# Mutating a minibinder against a Rothia nitrite reductase subunit

The target is the small subunit of nitrite reductase [NAD(P)H] from Rothia, or possibly one domain of it.

Target sequence: MTENAAVASSWVRICPESELEENWGEVALVKGQQYAIFKTKHGYYACDHRDPNSQSLVIARGIVGEKDGHSTIASPLYKEVYDLTTGECVSGADYTIGVYPLEVRDGDIYLQV

Starting minibinder, 73 residues: SDEEEKKLFVEVLQLADNGQITKEELMKALEIFHSFAEAGSEDGKMLFKILARLVAKKFGADPEIAKFLAQFQ

Here is the predicted structure of the unmutated complex.
Amino acid sequence: MTENAAVASSWVRICPESELEENWGEVALVKGQQYAIFKTKHGYYACDHRDPNSQSLVIARGIVGEKDGHSTIASPLYKEVYDLTTGECVSGADYTIGVYPLEVRDGDIYLQV
Amino acid sequence: SDEEEKKLFVEVLQLADNGQITKEELMKALEIFHSFAEAGSEDGKMLFKILARLVAKKFGADPEIAKFLAQFQ
């Protein structure tokens, strides 16, 4: 049996949606990992808080933007820009950032990890 | 330099997010970033705004911090 290799994902309640300010990220600590949570004009998003370039925990403090109709997040350090839907860098660098499902349920934010 | 500003920003941010920075250290850090902004650094202006907003959201209930932040308005 391979239960040691299996990791079940689950939905974890983070906070009321009213605690999110549009275009200002928040940090959520879930299962020992830090995630950046964003409210944008396109919806709600979650990604790694760790900057793939610098390895610094800074992404929630970055600059929310838009490219080709998609919400983006720019690192506050080196300005790499990531698509919040796909995690792909859209500014020319060869980095990616983890993105995670995030839902609003009965006025609360839920993260699946 | 820009790299020194970024390094300081990361250190302050991490300590503040972890609750491992004193009020005095936080106030000094914010004054340093304000001086970068006043000197015309575009990165300094951005980093100051981010840090000030973070401080206000995480520590603004402290009357000393709230009074300190008011001086930058």

The site spans loops and strands. Binder helix 1 lies along target Ser56, Val58, Arg61 and the loop from Pro76 to Tyr78. Helix 3 meets target Trp24, Arg61 and Pro76, and forms salt bridges with target Glu21 and Lys79.

All structures and binding outcomes here are computed, and none has been measured. Each mutant is made from the current lead, the best binder so far, and compared with it.

## Leu13Phe and Ile50Tyr

Binder Leu13 rests against target Val58 and Arg61, and binder Ile50 against target Trp24 and Arg61. What happens when both become aromatic?

Prediction: Predicted affinity falls sharply, and the binder cannot be placed reliably. The rings may crowd the space around target Arg61, though their effects cannot be separated.

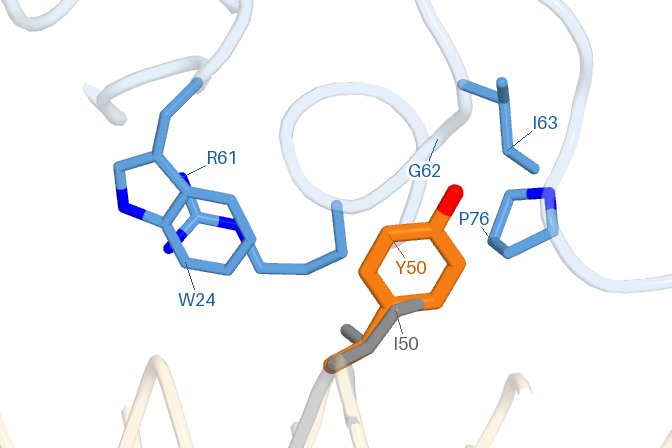
Ile50Tyr laid onto the earlier design's pose, with the old side chain gray, the new one orange, and target residues including Trp24 and Arg61 blue. Here and below, any dashes link polar atoms that lie close in one sampled model; the text follows the consensus of the predictions, so the two can differ.

## Arg53Lys

Binder Arg53, on helix 3, forms a salt bridge with target Glu21 and leans on target Trp24. Does the choice of positive side chain matter?

Prediction: Predicted affinity rises, and this mutant becomes the current lead. Lysine keeps the same interactions, so the contacts alone do not explain the gain.

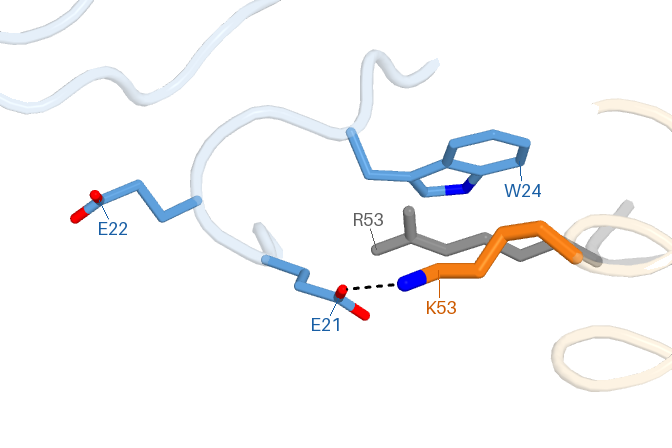
Arg53Lys beside target Glu21, Glu22 and Trp24.

## Lys6Leu and Phe9Glu

On helix 1, binder Lys6 touches target Leu77 and Tyr78, while binder Phe9 touches target Pro76 and Leu77. What if the first turns nonpolar and the second acidic?

Prediction: The pair is strongly disfavored by the calculation, which yields no dependable complex. Putting a carboxylate against nonpolar loop residues is a plausible cost, but losing the lysine may also contribute.

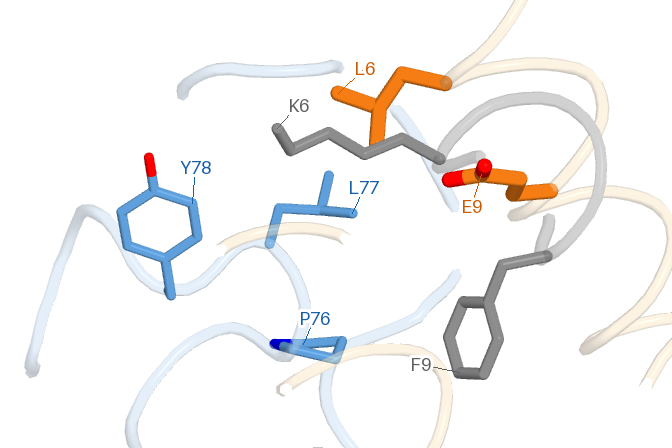
Lys6Leu and Phe9Glu with target Pro76, Leu77 and Tyr78.

## Lys6Ser and Lys57Leu

Binder Lys6 lies along target Leu77 and Tyr78. On helix 3, binder Lys57 pairs with target Glu21 and rests on target Trp24. What follows from replacing both lysines?

Prediction: Predicted affinity is much lower. The new leucine keeps the tryptophan contact without the salt bridge, the serine only grazes target Leu77, and binder Glu3 loses its hydrogen bond to target Tyr78. Losses on both helices probably add up.

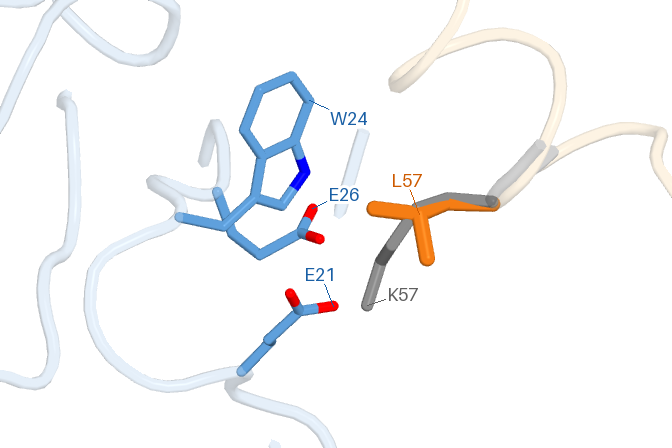
Lys57Leu near target Glu21, Trp24 and Glu26.

## Lys6Thr

How does a short, branched threonine compare with binder Lys6, which reaches target Leu77 and Tyr78?

Prediction: Predicted affinity decreases. Threonine retains only the Leu77 contact. Binder Glu3 loses its hydrogen bond to target Tyr78 and binder Phe9 leaves target Pro76, although binder Gln14 gains contact with target Leu57. Lysine's length may help seat helix 1 against the loop.

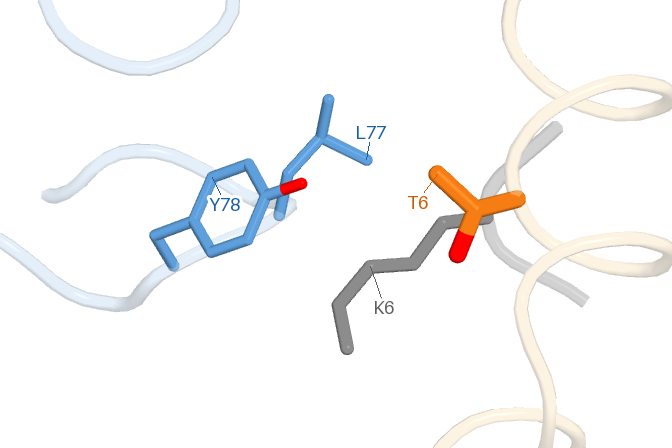
Lys6Thr beside target Leu77 and Tyr78.

## Leu13His

In the current lead, binder Leu13 contacts target Arg61. What does a polar ring do here?

Prediction: The predicted effect is strongly negative, with no trustworthy binding arrangement. Together with the earlier mutant containing phenylalanine, this suggests that rings fit poorly beside the target arginine.

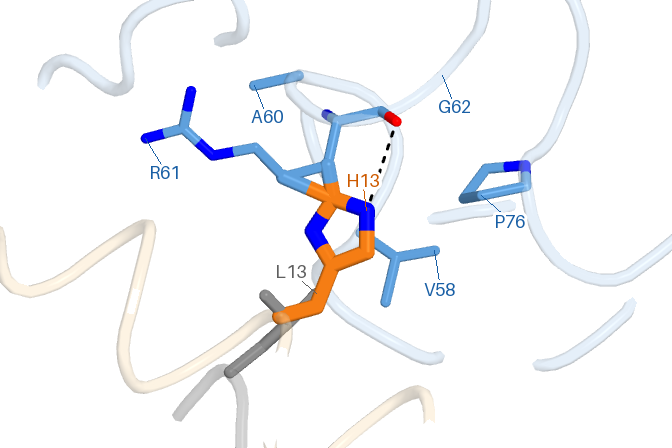
Leu13His with target Val58, Arg61 and Pro76.

## Lys53Leu and Lys57Ser

Binder Lys53 and Lys57 each form a salt bridge with target Glu21 and lie against target Trp24. What if both become neutral?

Prediction: Predicted affinity is lower. Both new residues still touch target Trp24, the serine hydrogen-bonds to it, and binder Lys6 gains a hydrogen bond to the backbone of target Leu77. These additions apparently do not repay the lost charge pairing.

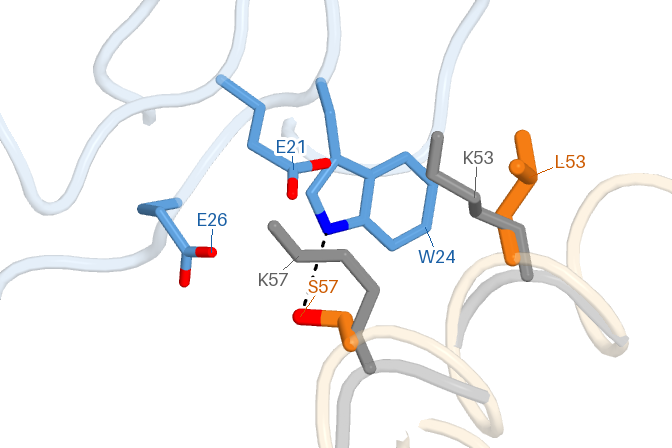
Lys53Leu and Lys57Ser near target Glu21, Trp24 and Glu26.

## Lys53Phe

Binder Lys53 offers a charge to target Glu21 and a hydrocarbon stem to target Trp24. How does an aromatic ring compare?

Prediction: Predicted affinity falls steeply. Phenylalanine contacts the tryptophan, and binder Lys6 again bonds to the backbone of target Leu77, but the salt bridge is gone. That loss probably matters, though it cannot explain why removing both lysines cost less.

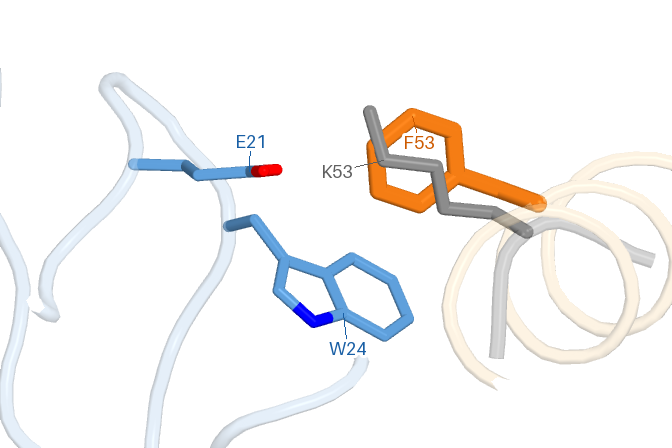
Lys53Phe beside target Glu21 and Trp24.

## Asp43His

Binder Asp43, on helix 3, forms a salt bridge with target Lys79. What changes with histidine?

Prediction: Predicted affinity is about the same, and the current lead keeps aspartate. Histidine hydrogen-bonds to the backbone of target Pro76 and touches target Leu77. Binder Lys6 gains a bond to that leucine's backbone, while binder Glu3 loses its bond to target Tyr78. The new contacts may offset this loss and that of the salt bridge.

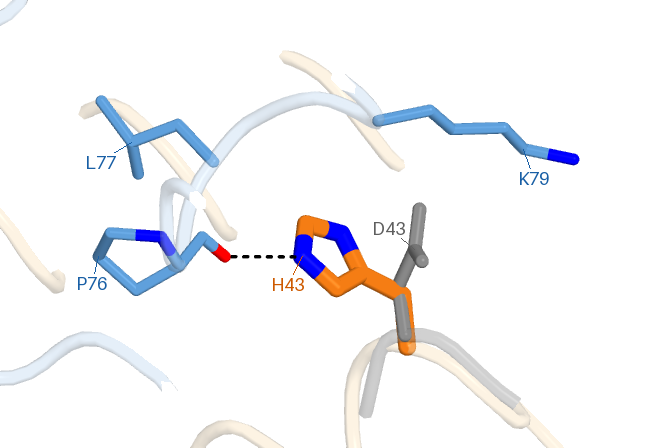
Asp43His with target Pro76, Leu77 and Lys79.

## Ile50Ser

Binder Ile50 sits against target Trp24 and Arg61. What is the effect of a small, polar serine?

Prediction: Predicted affinity decreases greatly, and no convincing complex emerges. Isoleucine probably supplies nonpolar surface for the target's indole ring and arginine stem, which serine is too small to cover.

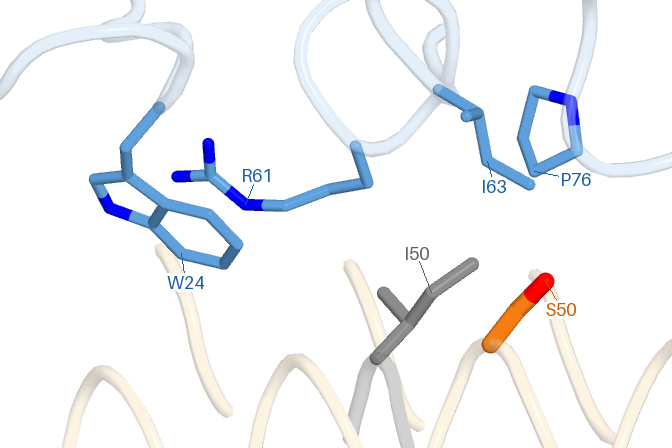
Ile50Ser among target Trp24, Arg61, Ile63 and Pro76.

## Lys53Asn

Binder Lys53 engages target Glu21 and Trp24. What if it stays polar but becomes shorter and uncharged?

Prediction: Asparagine is heavily disfavored by the calculation, and the binder's placement becomes uncertain. Polarity alone seems a poor substitute for reach and positive charge.

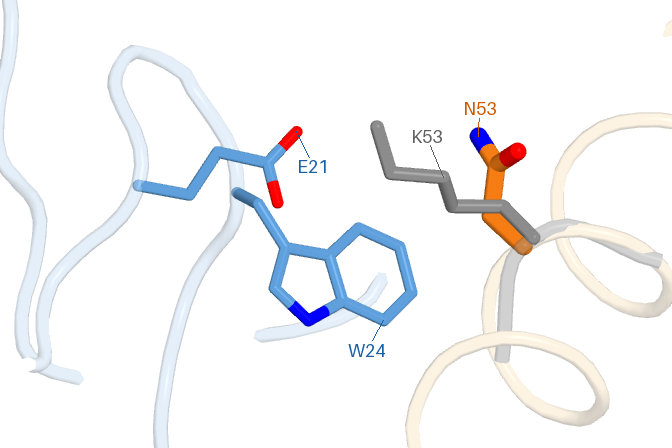
Lys53Asn near target Glu21 and Trp24.

## Leu47Met

Binder Leu47, on helix 3, only brushes target Pro76. Does an unbranched methionine make a difference?

Prediction: Predicted affinity increases, and Leu47Met joins Arg53Lys in the current lead. Methionine makes no lasting target contact itself. However, binder Val10 now reaches target Val58, and binder Gln14 touches target Leu57 and hydrogen-bonds to its backbone. The benefit may be indirect, through a shift in how the helices sit.

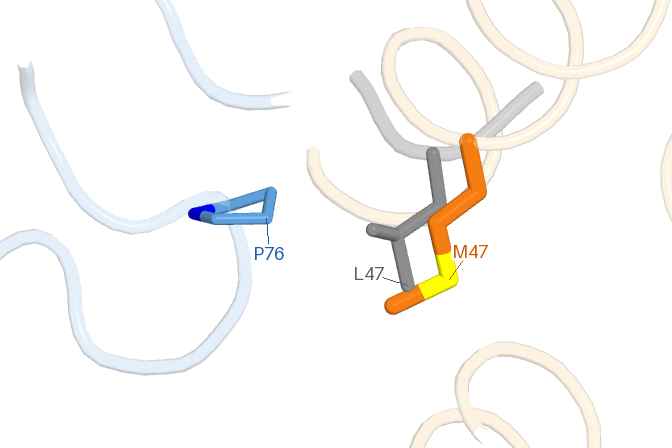
Leu47Met with target Pro76.

## Met46Gln

Binder Met46 lies across target Ile63, Pro76 and Lys79. How does a polar side chain of similar length fare?

Prediction: Predicted affinity is essentially unchanged, so methionine stays. Glutamine hydrogen-bonds to target Lys79, and binder Lys6 to the backbone of target Leu77. Binder Phe9 and Ile50 lose contact with target Pro76 and Trp24, respectively. Polar gains appear to balance nonpolar losses.

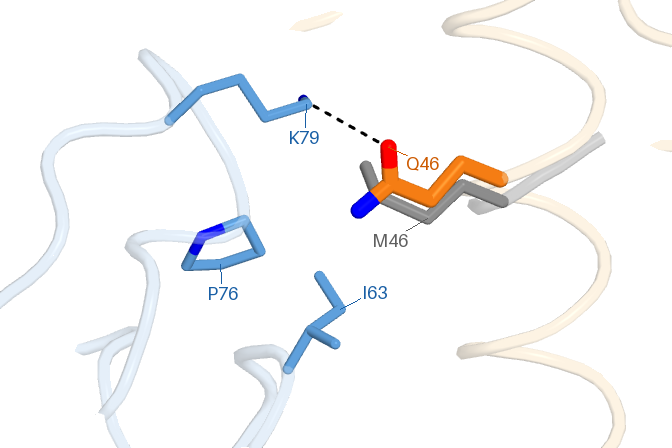
Met46Gln beside target Ile63, Pro76 and Lys79.

## Lys53Trp and Lys57Tyr

Both of these binder lysines pair with target Glu21 and touch target Trp24. What do large aromatic residues do in their place?

Prediction: Predicted affinity is far lower. Both rings meet target Trp24, the tyrosine touches target Glu21 and hydrogen-bonds to target Glu26, and binder Ile50 gains target Pro76. Yet the salt bridges disappear, as do the links from binder Glu3 and Gln14 to target Tyr78 and Leu57. Those losses likely outweigh the added contact.

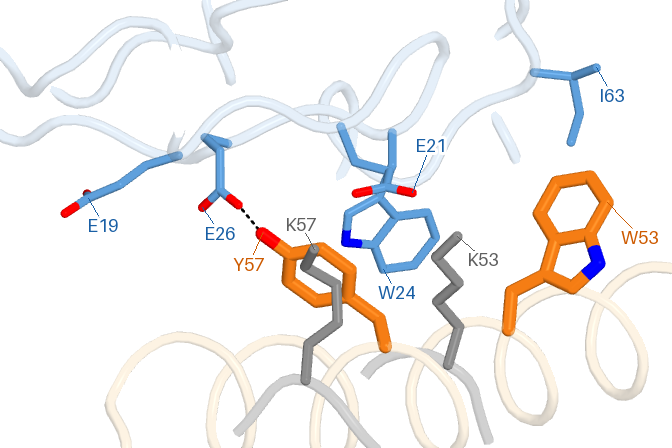
Lys53Trp and Lys57Tyr with target Glu21, Trp24 and Glu26.

## Lys6Val

Binder Lys6 rests against the largely nonpolar target Leu77 and Tyr78. What happens with a compact, nonpolar valine?

Prediction: The predicted effect is negative. Valine hardly reaches target Leu77, binder Glu3 loses its bond to target Tyr78, and binder Ile50 leaves target Trp24. As with threonine, the side chain seems too short.

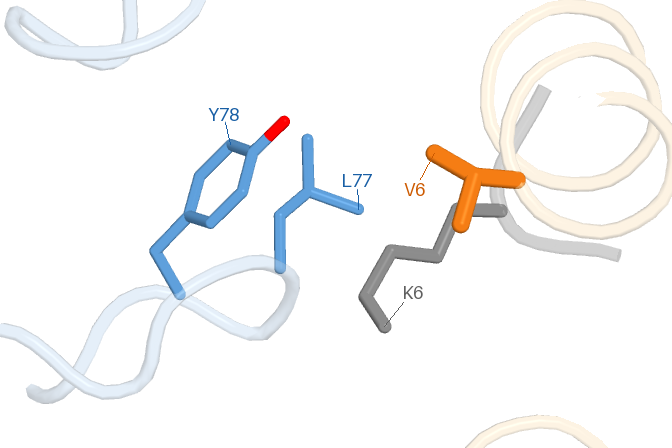
Lys6Val near target Leu77 and Tyr78.

## Leu13Ala and Asp17Gly

Binder Leu13 contacts target Val58 and Arg61. One turn along helix 1, binder Asp17 touches target Val27 and forms a salt bridge with the same arginine. What if both shrink?

Prediction: Predicted affinity falls markedly. Alanine only skims its partners, and glycine retains a faint contact with target Val27 but no salt bridge. Lost packing, lost charge pairing and glycine's tendency to loosen helices could each contribute.

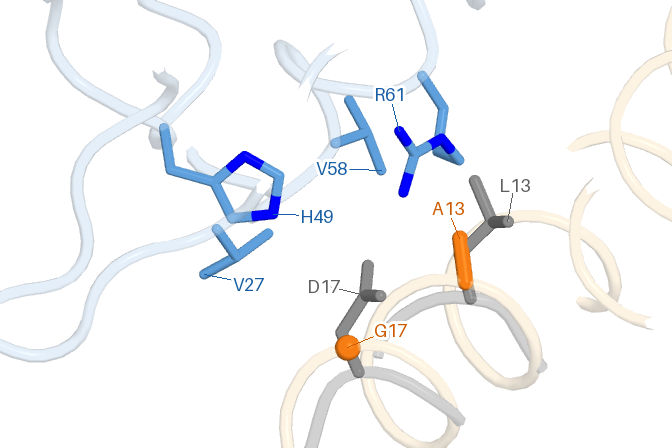
Leu13Ala and Asp17Gly with target Val27, His49, Val58 and Arg61.

## Ile50Asn and Lys57Val

Binder Ile50 meets target Trp24 and Arg61, while binder Lys57 meets target Trp24 and Glu21. What if the first becomes polar and the second nonpolar?

Prediction: The predicted effect is large and negative, leaving no well-defined binding mode. Losing nonpolar cover and a salt bridge together is a likely cause, consistent with earlier mutants at these positions.

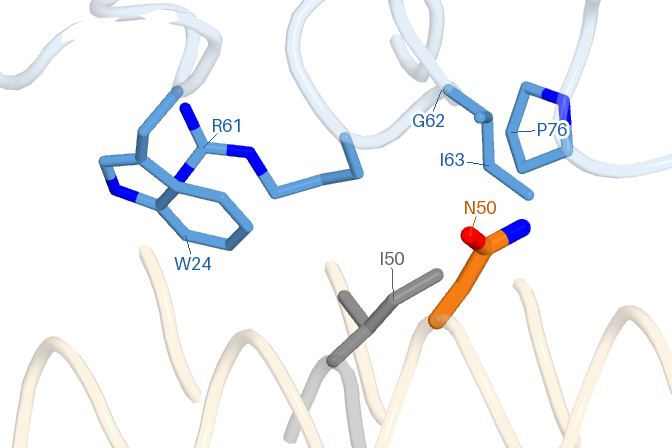
Ile50Asn among target Trp24, Arg61, Ile63 and Pro76.

## Leu13Ala and Ala56Glu

Binder Leu13 touches target Val58 and Arg61, whereas binder Ala56, on helix 3, has no persistent target contact. What comes of trimming the first and making the second acidic?

Prediction: Predicted affinity is higher, and both mutations enter the current lead. Alanine just grazes target Arg61, glutamate finds no regular target partner, and binder Leu54 gains contact with that arginine. A smaller residue 13 might let the arginine settle against helix 3, but neither mutation can be credited alone. Since Leu13Ala is tolerated here, Asp17Gly is the likelier cause of the earlier pair's decline.

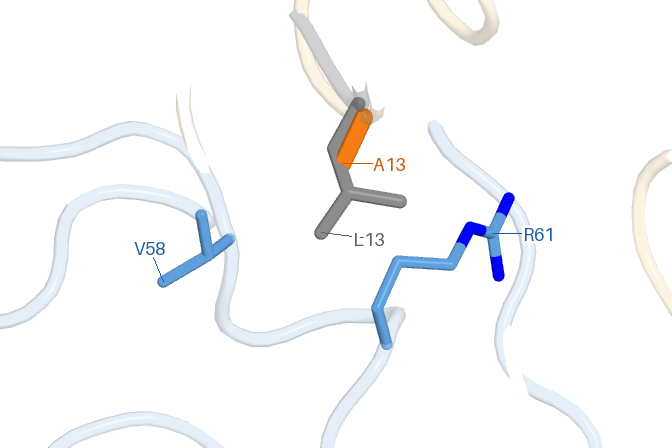
Leu13Ala beside target Val58 and Arg61.

## Val10Gly and Leu54Phe

Binder Val10 nestles among target Ser56, Val58 and Leu77, and binder Leu54 lies against target Trp24 and Arg61. What if one side chain is removed and the other enlarged?

Prediction: Predicted affinity decreases sharply, and the complex cannot be modelled with confidence. Glycine may leave a gap and weaken helix 1, while phenylalanine may crowd its neighbors.

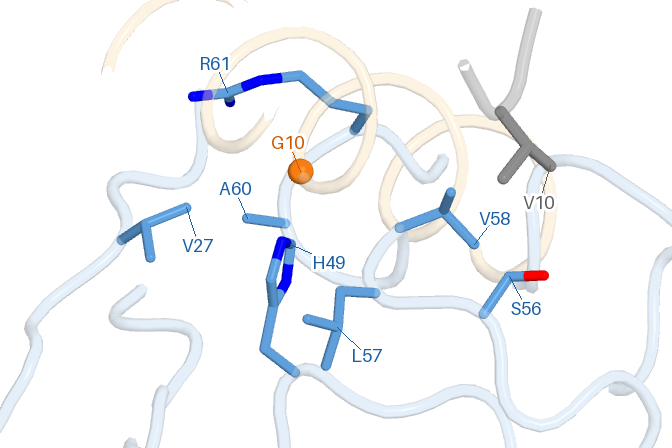
Val10Gly laid onto the earlier design's pose, near target Ser56, Leu57 and Val58.

## The final design

The best design overall carries Leu13Ala, Leu47Met, Arg53Lys and Ala56Glu. Its predicted affinity is far higher than that of the start, and its interface is modelled with confidence.

Final sequence: SDEEEKKLFVEVAQLADNGQITKEELMKALEIFHSFAEAGSEDGKMMFKILAKLVEKKFGADPEIAKFLAQFQ

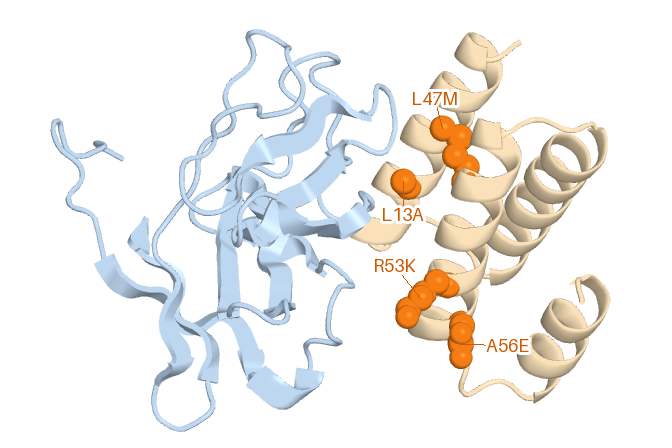
The whole final complex, with the target pale blue, the binder pale orange, and side chains that differ from the start as orange spheres.

## What this target wants from a binder

On binder helix 3, the predictions favor long, positive side chains at 53 and 57 that pair with target Glu21 while lying against target Trp24, with lysine preferred to arginine at 53. Aliphatic binder Ile50 and Leu54 cover target Trp24 and Arg61. Methionine is favored at binder position 47, probably indirectly, while 43 and 46 tolerate the hydrogen-bonding alternatives tried.

On helix 1, the favored binder keeps the long Lys6 against target Leu77 and Tyr78, supported by binder Glu3 and the nonpolar Phe9 and Val10. Binder Gln14 and Asn18 hydrogen-bond to target Leu57 and Gln34, respectively, and acidic binder Asp17 pairs with target Arg61. Binder position 13 accommodates leucine or, alongside Ala56Glu, alanine.

The predictions argue against rings at binder position 13, short residues at 6, small polar residues at 50 and neutral residues at 53. They also suggest keeping the charge at 57 and avoiding glutamate at 9, glycine at 10 or 17, and aromatics at 50 or 54, although that evidence comes only from paired mutations.